# Shaping a nanobody against YdiL

The starting design is a 123-residue nanobody that lies side-on against YdiL, an uncharacterized protein from Escherichia coli. Its second binding loop, CDR2, and the neighbouring framework supply most of the interface, with smaller contributions from CDR1 and CDR3.

Target sequence: MNAYELQALRHIFAMTIDECATWIAQTGDSESWRQWENGKCAIPDRVVEQLLAMRQQRKKHLHAIIEKINNRIGNNTMRFFPDLTAFQRVYPDGNFIDWKIYQSVAAELYAHDLERLC

Starting nanobody: QLQLQESGPGLVKPSETLSLTCTVSGGSVKDTDYDWGWIRQPPGKGLEWIGHINYLISVSYNPSLENRVTISVDTSKNQFSLKLSSVTAADTAVYYCARFVGGENRADGFDYRGQGTLVTVSS

Predicted complex (target, then binder):
């Protein structure tokens, strides 16, 4: 994973550098994250592994929903959660990362005219 | 063997929130192979799909109800729920919880269903 791929995944998950430092790197060190994204420092293997796991989980969710879309009759909508609290009312044991994966999938489905959001 | 059991009040006043719970035994609400959801049958009418939930993957609703419906899951109790806000007499129906297969957003897209519970909306 290079610096551009790191930055691209952060944008895909709609996360700030501070959120990535907190929830992915689990250090709260936003300055180290900035140095990884600008190519000044190598990205730690543990951070790469976490991001690849998130990307794989995102791909899995997206494929599961696309398979369902092929069997649909009529227009249907997918719930979109504006904050973590709203997500946790539906999934009480869902964490920040689960929420961001969910949101990124919903956004992509809307962008491809595959889902309406509500 | 998988069993689904509805519970909740049988009488709801107009403008209030209808609230039902489904208890799952012999299976898990965390099983992402299935959608867990609700259907209803108003008196003298056919079955209507309300919506369903897949654990952490998707929550989908009938567009006609999407502004009033919330489905949620409680993994610690192996339950999922329905909340339907701002009810009217048109929401009087037998409500069923069900396990949906194949990603079907249809009232007959289930392989297991509860016995149903009548909910009457009356002042």
């Amino acid at each position: 994973m290079n610096a551009y791929e790191l930055q691209a995944l952060r944008h895909i998950f709609a996360m700030t550098i501070d959120e990535c430092a907190t929830w992915i790197a689990q250090t709260g060190d936003s300055e180290s994250w900035r140095q990884w994204e600008n190519g000044k420092c190598a990205i730690p293997d543990r951070v790469v592994e976490q991001l690849l796991a998130m990307r794989q989980q995102r791909k899995k969710h997206l494929h599961a929903i696309i398979e369902k879309i092929n069997n649909r009759i009529g227009n249907n909508t997918m719930r979109f959660f504006p904050d973590l609290t709203a997500f946790q009312r539906v999934y009480p044991d869902g964490n920040f990362i689960d929420w961001k994966i969910y949101q990124s999938v919903a956004a992509e489905l809307y962008a491809h005219d595959l889902e309406r959001l509500c | 063997q998988l069993q689904l059991q509805e519970s909740g009040p049988g009488l709801v006043k107009p403008s209030e929130t209808l609230s039902l719970t489904c208890t799952v035994s012999g299976g898990s609400v965390k099983d992402t192979d299935y959608d867990w959801g609700w259907i209803r049958q108003p008196p003298g009418k056919g079955l209507e799909w309300i919506g369903h939930i897949n654990y952490l993957i998707s929550v989908s609703y009938n567009p006609s109800l999407e502004n009033r419906v919330t489905i949620s899951v409680d993994t610690s109790k192996n339950q999922f729920s329905l909340k339907l806000s701002s009810v009217t007499a048109a929401d009087t129906a037998v409500y069923y919880c069900a396990r949906f297969v194949g990603g079907e957003n249809r009232a007959d897209g289930f392989d297991y269903r509860g016995q149903g519970t009548l909910v009457t909306v009356s002042s």

Numbering is sequential along each chain and follows no antibody scheme. Binder Leu56 rests against target Phe87, Tyr91 and Asp98, while binder Ile57 meets the target helix carrying His61 and Ile65. The backbones of binder Val59 and Tyr61 pair with a target strand at Arg79 and Thr77. Binder Asp35 forms a salt bridge with target Lys68, and CDR3 reaches the target loop from Arg72 to Asn76.

All structures, and all verdicts on whether binding rises, falls or holds steady, are computed rather than measured. Each variant mutates the nanobody and is compared with the reference, the best design so far.

## Variant 1

Problem: What happens with leucine in place of Asp35, tryptophan in place of Ile57 and isoleucine in place of Val59?

Solution: The combination is predicted to be strongly deleterious. No reliable bound arrangement emerges, so new contacts cannot be described. Leucine cannot keep the salt bridge to target Lys68, and tryptophan may crowd the helix, but the individual effects are unresolved.

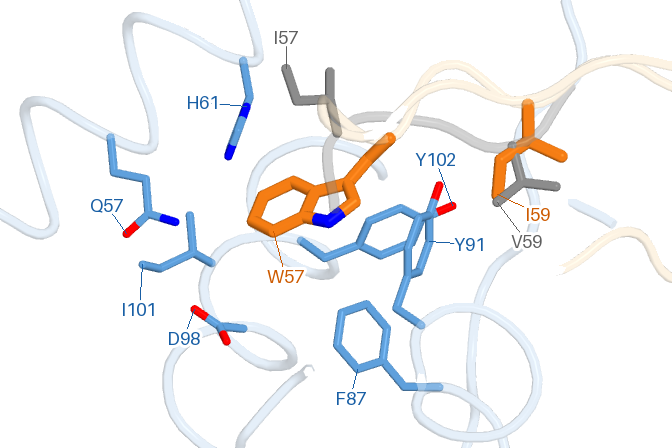
Binder Trp57 and Ile59 (orange) replace isoleucine and valine (gray) near target His61, Tyr91 and Tyr102 (blue). Dashes in these pictures mark polar contacts in a single prediction; the text goes by what most predictions agree on, which may be fewer bonds.

## Variant 2

Problem: How does the nanobody fare with tyrosine in place of Asn54, methionine in place of Val59 and tyrosine in place of Gly103?

Solution: A strongly deleterious effect is predicted. Both tyrosines reach target Lys68, and the methionine touches target Phe81 and Tyr102. However, binder positions 59 and 61 lose their backbone pairing with the target strand, which may outweigh the added side-chain contact.

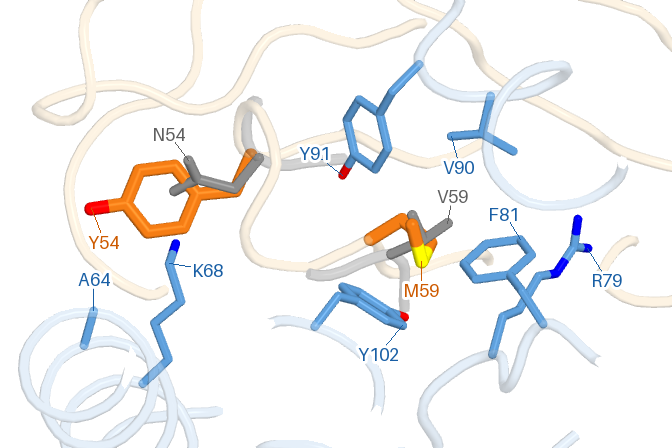
Methionine in place of binder Val59 and tyrosine in place of Asn54, with target Lys68, Arg79 and Tyr91.

## Variant 3

Problem: What does methionine in place of Ile57 do?

Solution: This mutation is predicted to be strongly deleterious. Isoleucine sits against target His61 and Ile65, whereas the methionine variant cannot be placed reliably on the target. Together with the tryptophan-containing variant, this suggests that the helix surface prefers a compact, branched side chain.

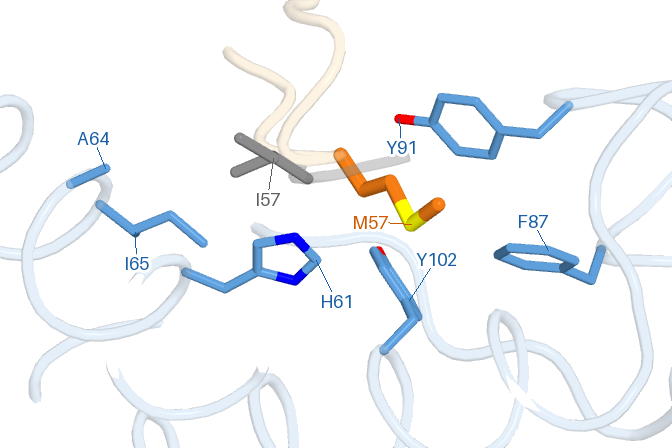
Methionine in place of binder Ile57, with target His61, Ala64 and Ile65.

## Variant 4

Problem: What follows from tyrosine in place of Ser58, tyrosine in place of Val101 and leucine in place of Glu104?

Solution: Together they are predicted to be beneficial, and all three enter the reference. Binder Tyr58 keeps serine's contacts with target Ile65 and Tyr91 and extends to target Lys68 and Met78, whose nonpolar portions plausibly suit an aromatic ring. In CDR3, Leu104 settles against target Asn71, which glutamate only grazes, while position 101 has no lasting target contact before or after. No single mutation can take the credit.

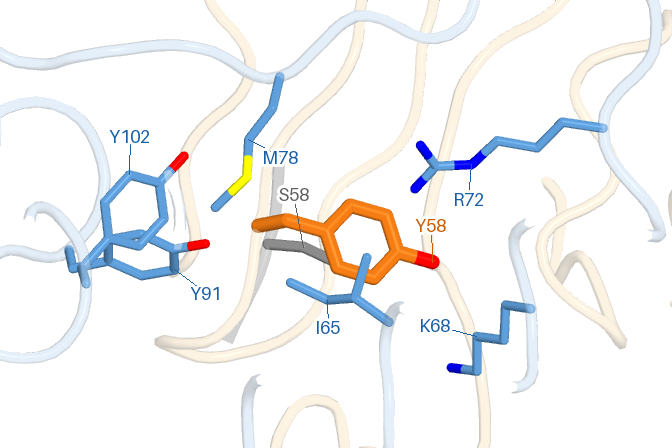
Tyrosine in place of binder Ser58, with target Ile65, Lys68 and Met78.

## Variant 5

Problem: What is the effect of valine in place of Tyr55, aspartate in place of Gly103 and tryptophan in place of Arg106?

Solution: The set is predicted to be strongly deleterious. Valine lacks the hydroxyl with which binder Tyr55 can hydrogen-bond to target Asp93. The new aspartate bonds to target Asn71, but binder Gly102 and Leu104 lose their hold on that residue. Tryptophan simply takes over arginine's contact with target Ile73.

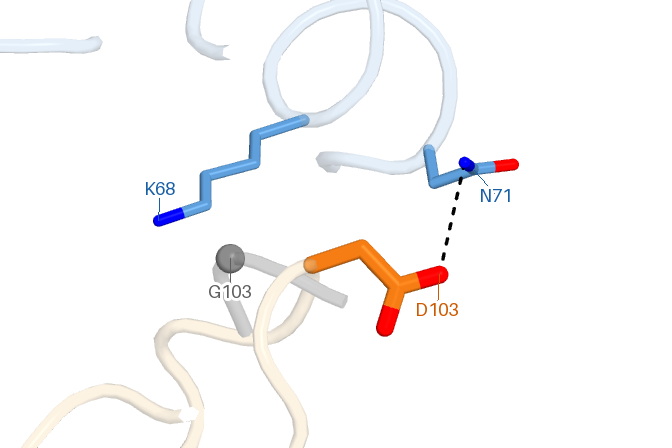
Aspartate in place of binder Gly103, with target Lys68 and Asn71.

## Variant 6

Problem: How does leucine in place of Val59 compare?

Solution: It is predicted to be slightly beneficial and joins the reference. This CDR2 position keeps its backbone bonds to target Arg79 and Tyr102, while its side chain trades target Phe81 for Val90. Neighbouring binder Tyr58 gains hydrogen bonds to target Asn76 and Glu115, so leucine may seat the whole segment a little better.

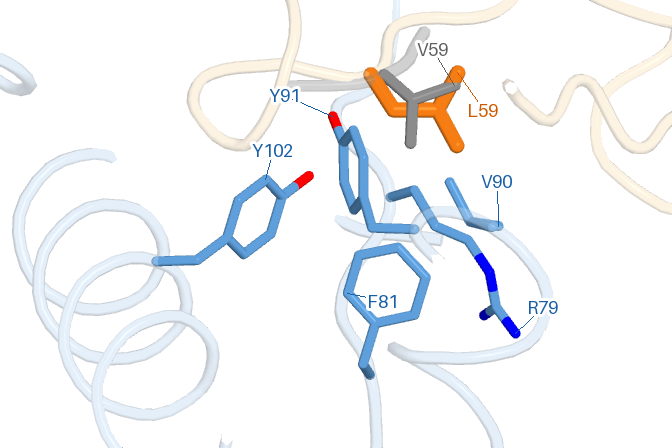
Leucine in place of binder Val59, with target Arg79, Phe81 and Val90.

## Variant 7

Problem: What happens with glutamine in place of Asp35?

Solution: The predicted effect is strongly deleterious. Glutamine still touches target Lys68 but, being uncharged, forms no salt bridge. Binder Tyr58 also loses contact with that lysine, suggesting that aspartate both attracts it and holds it in position.

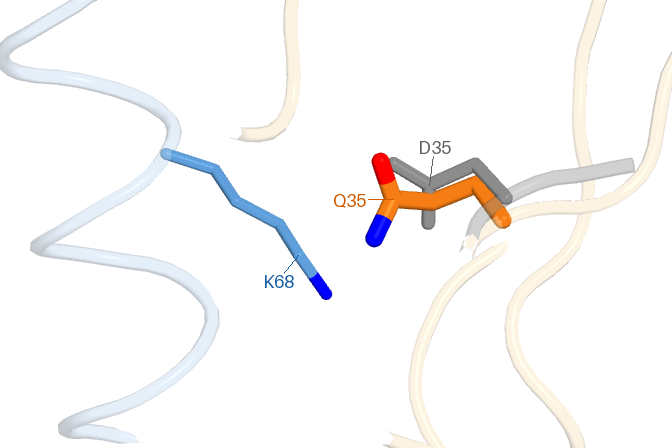
Glutamine in place of binder Asp35, with target Lys68.

## Variant 8

Problem: What does serine in place of Asn54 do?

Solution: The mutation is predicted to be neutral, and the reference keeps asparagine. This CDR2 residue bonds to target Tyr91 through its backbone, as serine also does, which probably explains the tolerance despite some shifted contacts elsewhere.

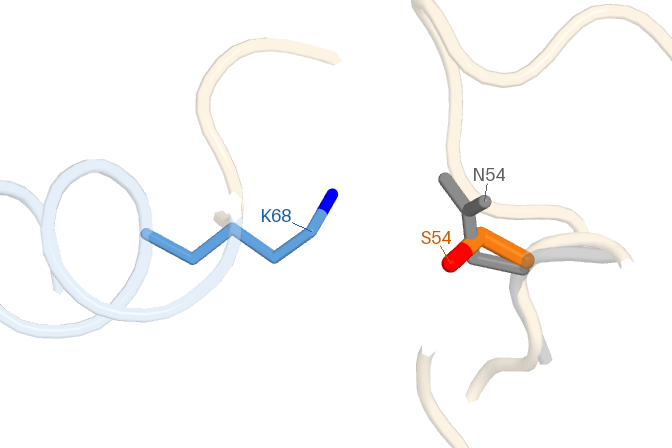
Serine in place of binder Asn54, with target Lys68.

## Variant 9

Problem: What results from serine in place of Tyr58, tryptophan in place of Gly103 and threonine in place of Asn105?

Solution: These mutations are predicted to be strongly deleterious. Serine bonds to target Lys68 but gives up tyrosine's reach to target Arg72, Asn76, Met78 and Glu115. Threonine loses the bond to the backbone of target Ile73. Tryptophan's new contact with target Asn71 apparently does not compensate.

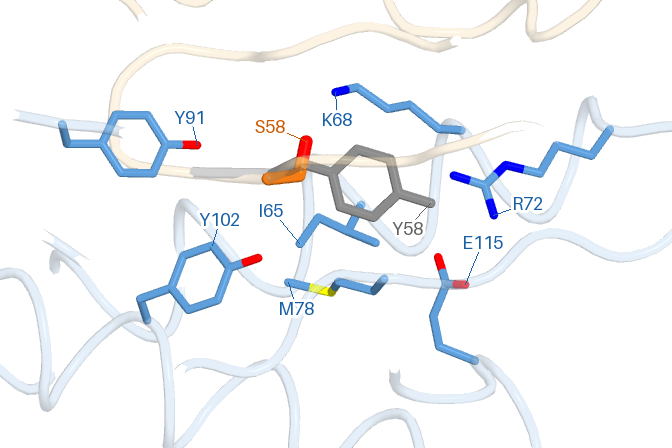
Serine in place of binder Tyr58, with target Lys68, Met78 and Glu115.

## Variant 10

Problem: How does tyrosine in place of Leu56 fare?

Solution: Tyrosine here is predicted to be strongly deleterious. It forms hydrogen bonds with target Asp93 and Gly94 but abandons leucine's contacts with target Phe87 and Asp98. Binder Tyr58 also loses its backbone bond to target Tyr91. The larger ring probably fits poorly where leucine sits and unsettles CDR2.

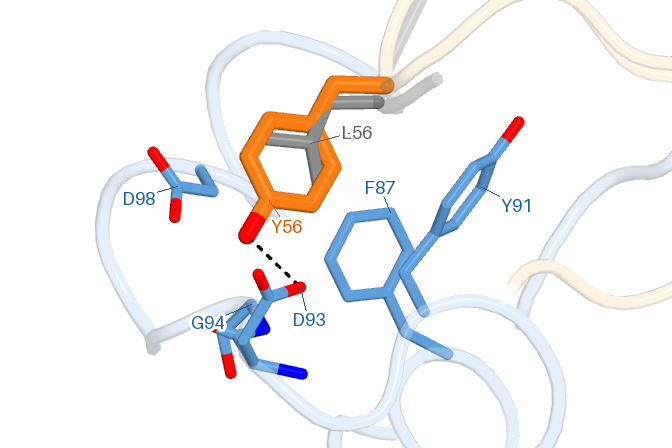
Tyrosine in place of binder Leu56, with target Phe87, Tyr91, Asp93 and Asp98.

## Variant 11

Problem: What is the effect of arginine in place of Tyr58?

Solution: A slightly deleterious effect is predicted. Arginine retains contact with target Ile65 and Met78 and forms a salt bridge with target Glu115. It also brings positive charge close to target Arg72, and the bridge from binder Asp35 to target Lys68 disappears. These gains and costs may nearly cancel.

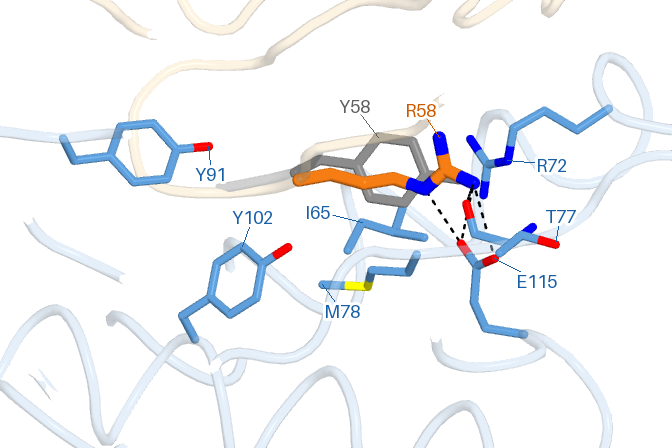
Arginine in place of binder Tyr58, with target Arg72, Met78 and Glu115.

## Variant 12

Problem: What follows from lysine in place of Leu56, isoleucine in place of Leu59 and glycine in place of Leu104?

Solution: The trio is predicted to be strongly deleterious. Lysine gains a salt bridge to target Asp98 but leaves target Phe87, and glycine only brushes target Asn71 and Arg72. Isoleucine preserves the strand pairing but not the bond to target Tyr102. Lost nonpolar contact is a plausible cause, though no mutation is isolated.

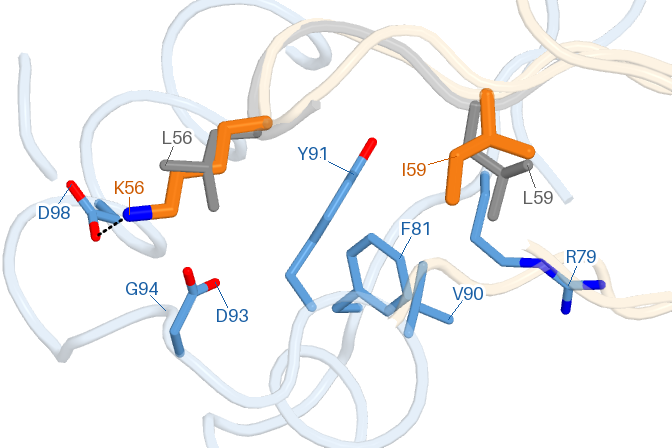
Lysine in place of binder Leu56 and isoleucine in place of Leu59, with target Arg79, Tyr91 and Asp98.

## Variant 13

Problem: How does aspartate in place of Asn105 compare?

Solution: It is predicted to be deleterious. This CDR3 residue keeps its contacts with the target loop and adds a bond to the backbone of target Gly74, so its own contacts do not explain the result. The cost may lie elsewhere, as binder Tyr58 loses its bonds to target Asn76 and Glu115.

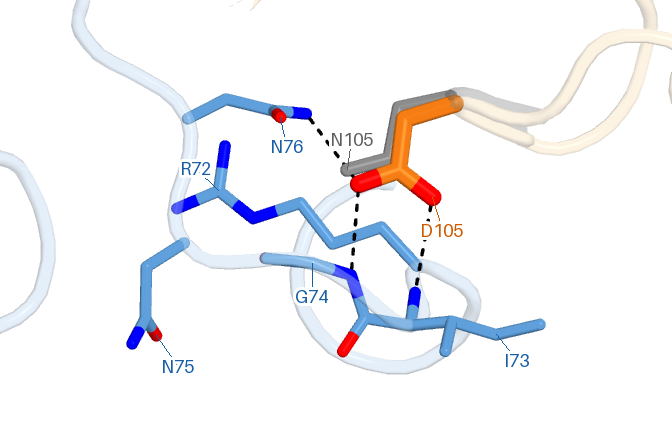
Aspartate in place of binder Asn105, with target Arg72, Gly74 and Asn76.

## Variant 14

Problem: What does tryptophan in place of Asp35 do?

Solution: The mutation is predicted to be strongly deleterious. The ring lies against target Lys68 without pairing with its charge, and binder Leu59 loses its backbone bonds to target Arg79 and Tyr102. As with glutamine, touching the lysine seems a poor substitute for a salt bridge.

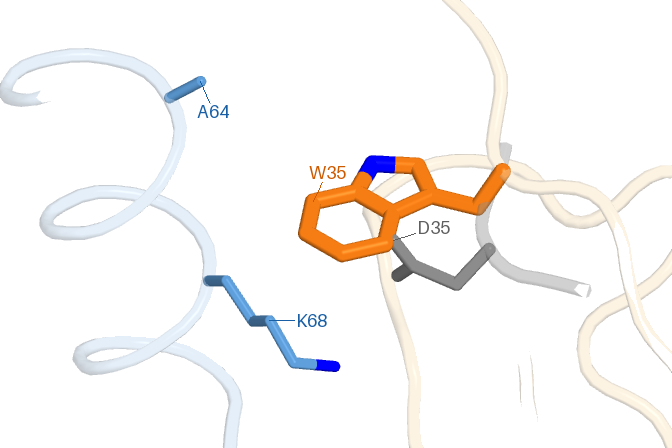
Tryptophan in place of binder Asp35, with target Ala64 and Lys68.

## Variant 15

Problem: What results from threonine in place of Ser60, histidine in place of Tyr61 and tyrosine in place of Asn105?

Solution: In combination, they are predicted to be strongly deleterious. Threonine drops serine's bond to target Asn76, and histidine loses both the backbone pairing with target Thr77 and the contact with target Arg79. Binder Tyr105 leans on the target loop without asparagine's hydrogen bonds. Any of these losses could contribute.

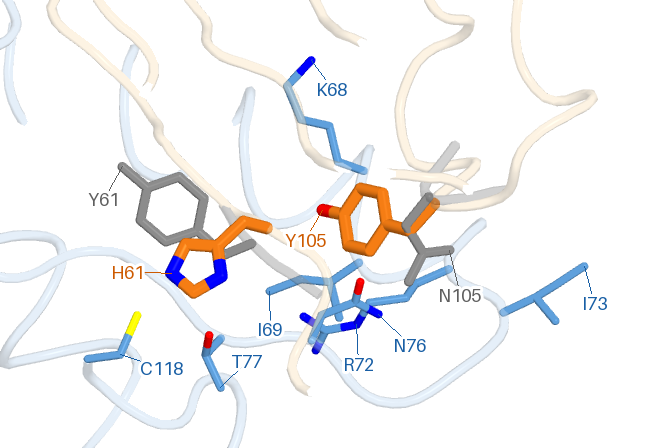
Histidine in place of binder Tyr61 and tyrosine in place of Asn105, with target Arg72, Asn76, Thr77 and Cys118.

## Variant 16

Problem: How does the nanobody fare with proline in place of Leu56, serine in place of Tyr58 and isoleucine in place of Leu59?

Solution: A strongly deleterious outcome is predicted, and the complex is too uncertain for its contacts to be read. Proline restricts the backbone and serine removes a broad contact surface, so CDR2 may no longer match the target.

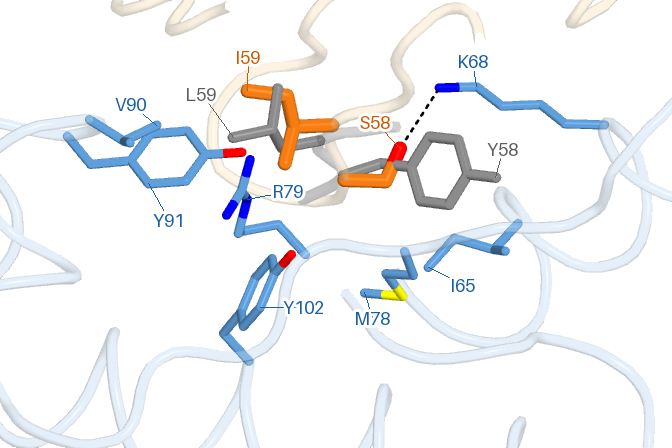
Serine in place of binder Tyr58 and isoleucine in place of Leu59, with target Ile65, Met78 and Arg79.

## Variant 17

Problem: What happens with glycine in place of Asn105?

Solution: Glycine is predicted to be slightly beneficial and enters the reference. It gives up asparagine's bonds to target Ile73 and Asn76 and only skims the loop. Binder Leu104, however, now pairs backbone to backbone with target Ile73 and Gly74 and rests against target Asn76. Glycine's flexibility may allow a fit that the larger residues tried here do not.

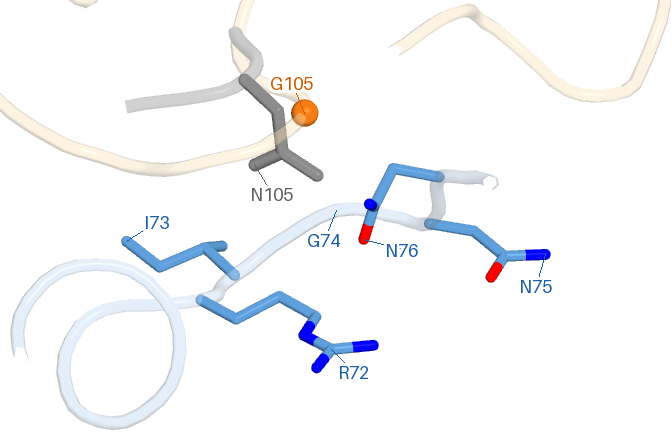
Glycine in place of binder Asn105, with target Ile73, Gly74 and Asn76.

## The resulting design

The best design overall carries tyrosine in place of Ser58, leucine in place of Val59, tyrosine in place of Val101, leucine in place of Glu104 and glycine in place of Asn105. Relative to the start, this set is predicted to be strongly beneficial, and its interface is modelled with confidence.

Final nanobody: QLQLQESGPGLVKPSETLSLTCTVSGGSVKDTDYDWGWIRQPPGKGLEWIGHINYLIYLSYNPSLENRVTISVDTSKNQFSLKLSSVTAADTAVYYCARFYGGLGRADGFDYRGQGTLVTVSS

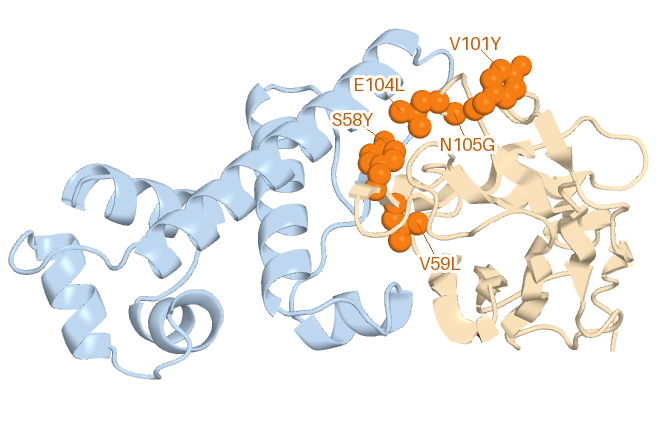
The whole final complex, with the target pale blue, the binder pale orange and the mutated side chains as orange spheres.

## What YdiL wants from a binder

The predictions favor an interface centred on CDR2, with binder positions 59 and 61 pairing their backbones with the target strand. Around this pairing they favor moderately sized, branched nonpolar side chains: binder Leu56 against target Phe87 and Tyr91, binder Ile57 against target His61 and Ile65, and binder Leu59 against target Arg79 and Val90. Binder position 58 appears to suit a long side chain with a polar tip that spans target Met78 and Glu115, with tyrosine slightly ahead of arginine.

Outside CDR2, they favor a negative charge at binder position 35, facing target Lys68. They also mildly prefer glycine at binder position 105, beside a Leu104 that lies along the target loop.

The predictions argue against removing that charge, putting tyrosine at binder position 56 or methionine at 57, and disturbing the strand pairing. An added hydrogen bond or salt bridge is no assurance of better predicted binding when established contacts are lost in exchange.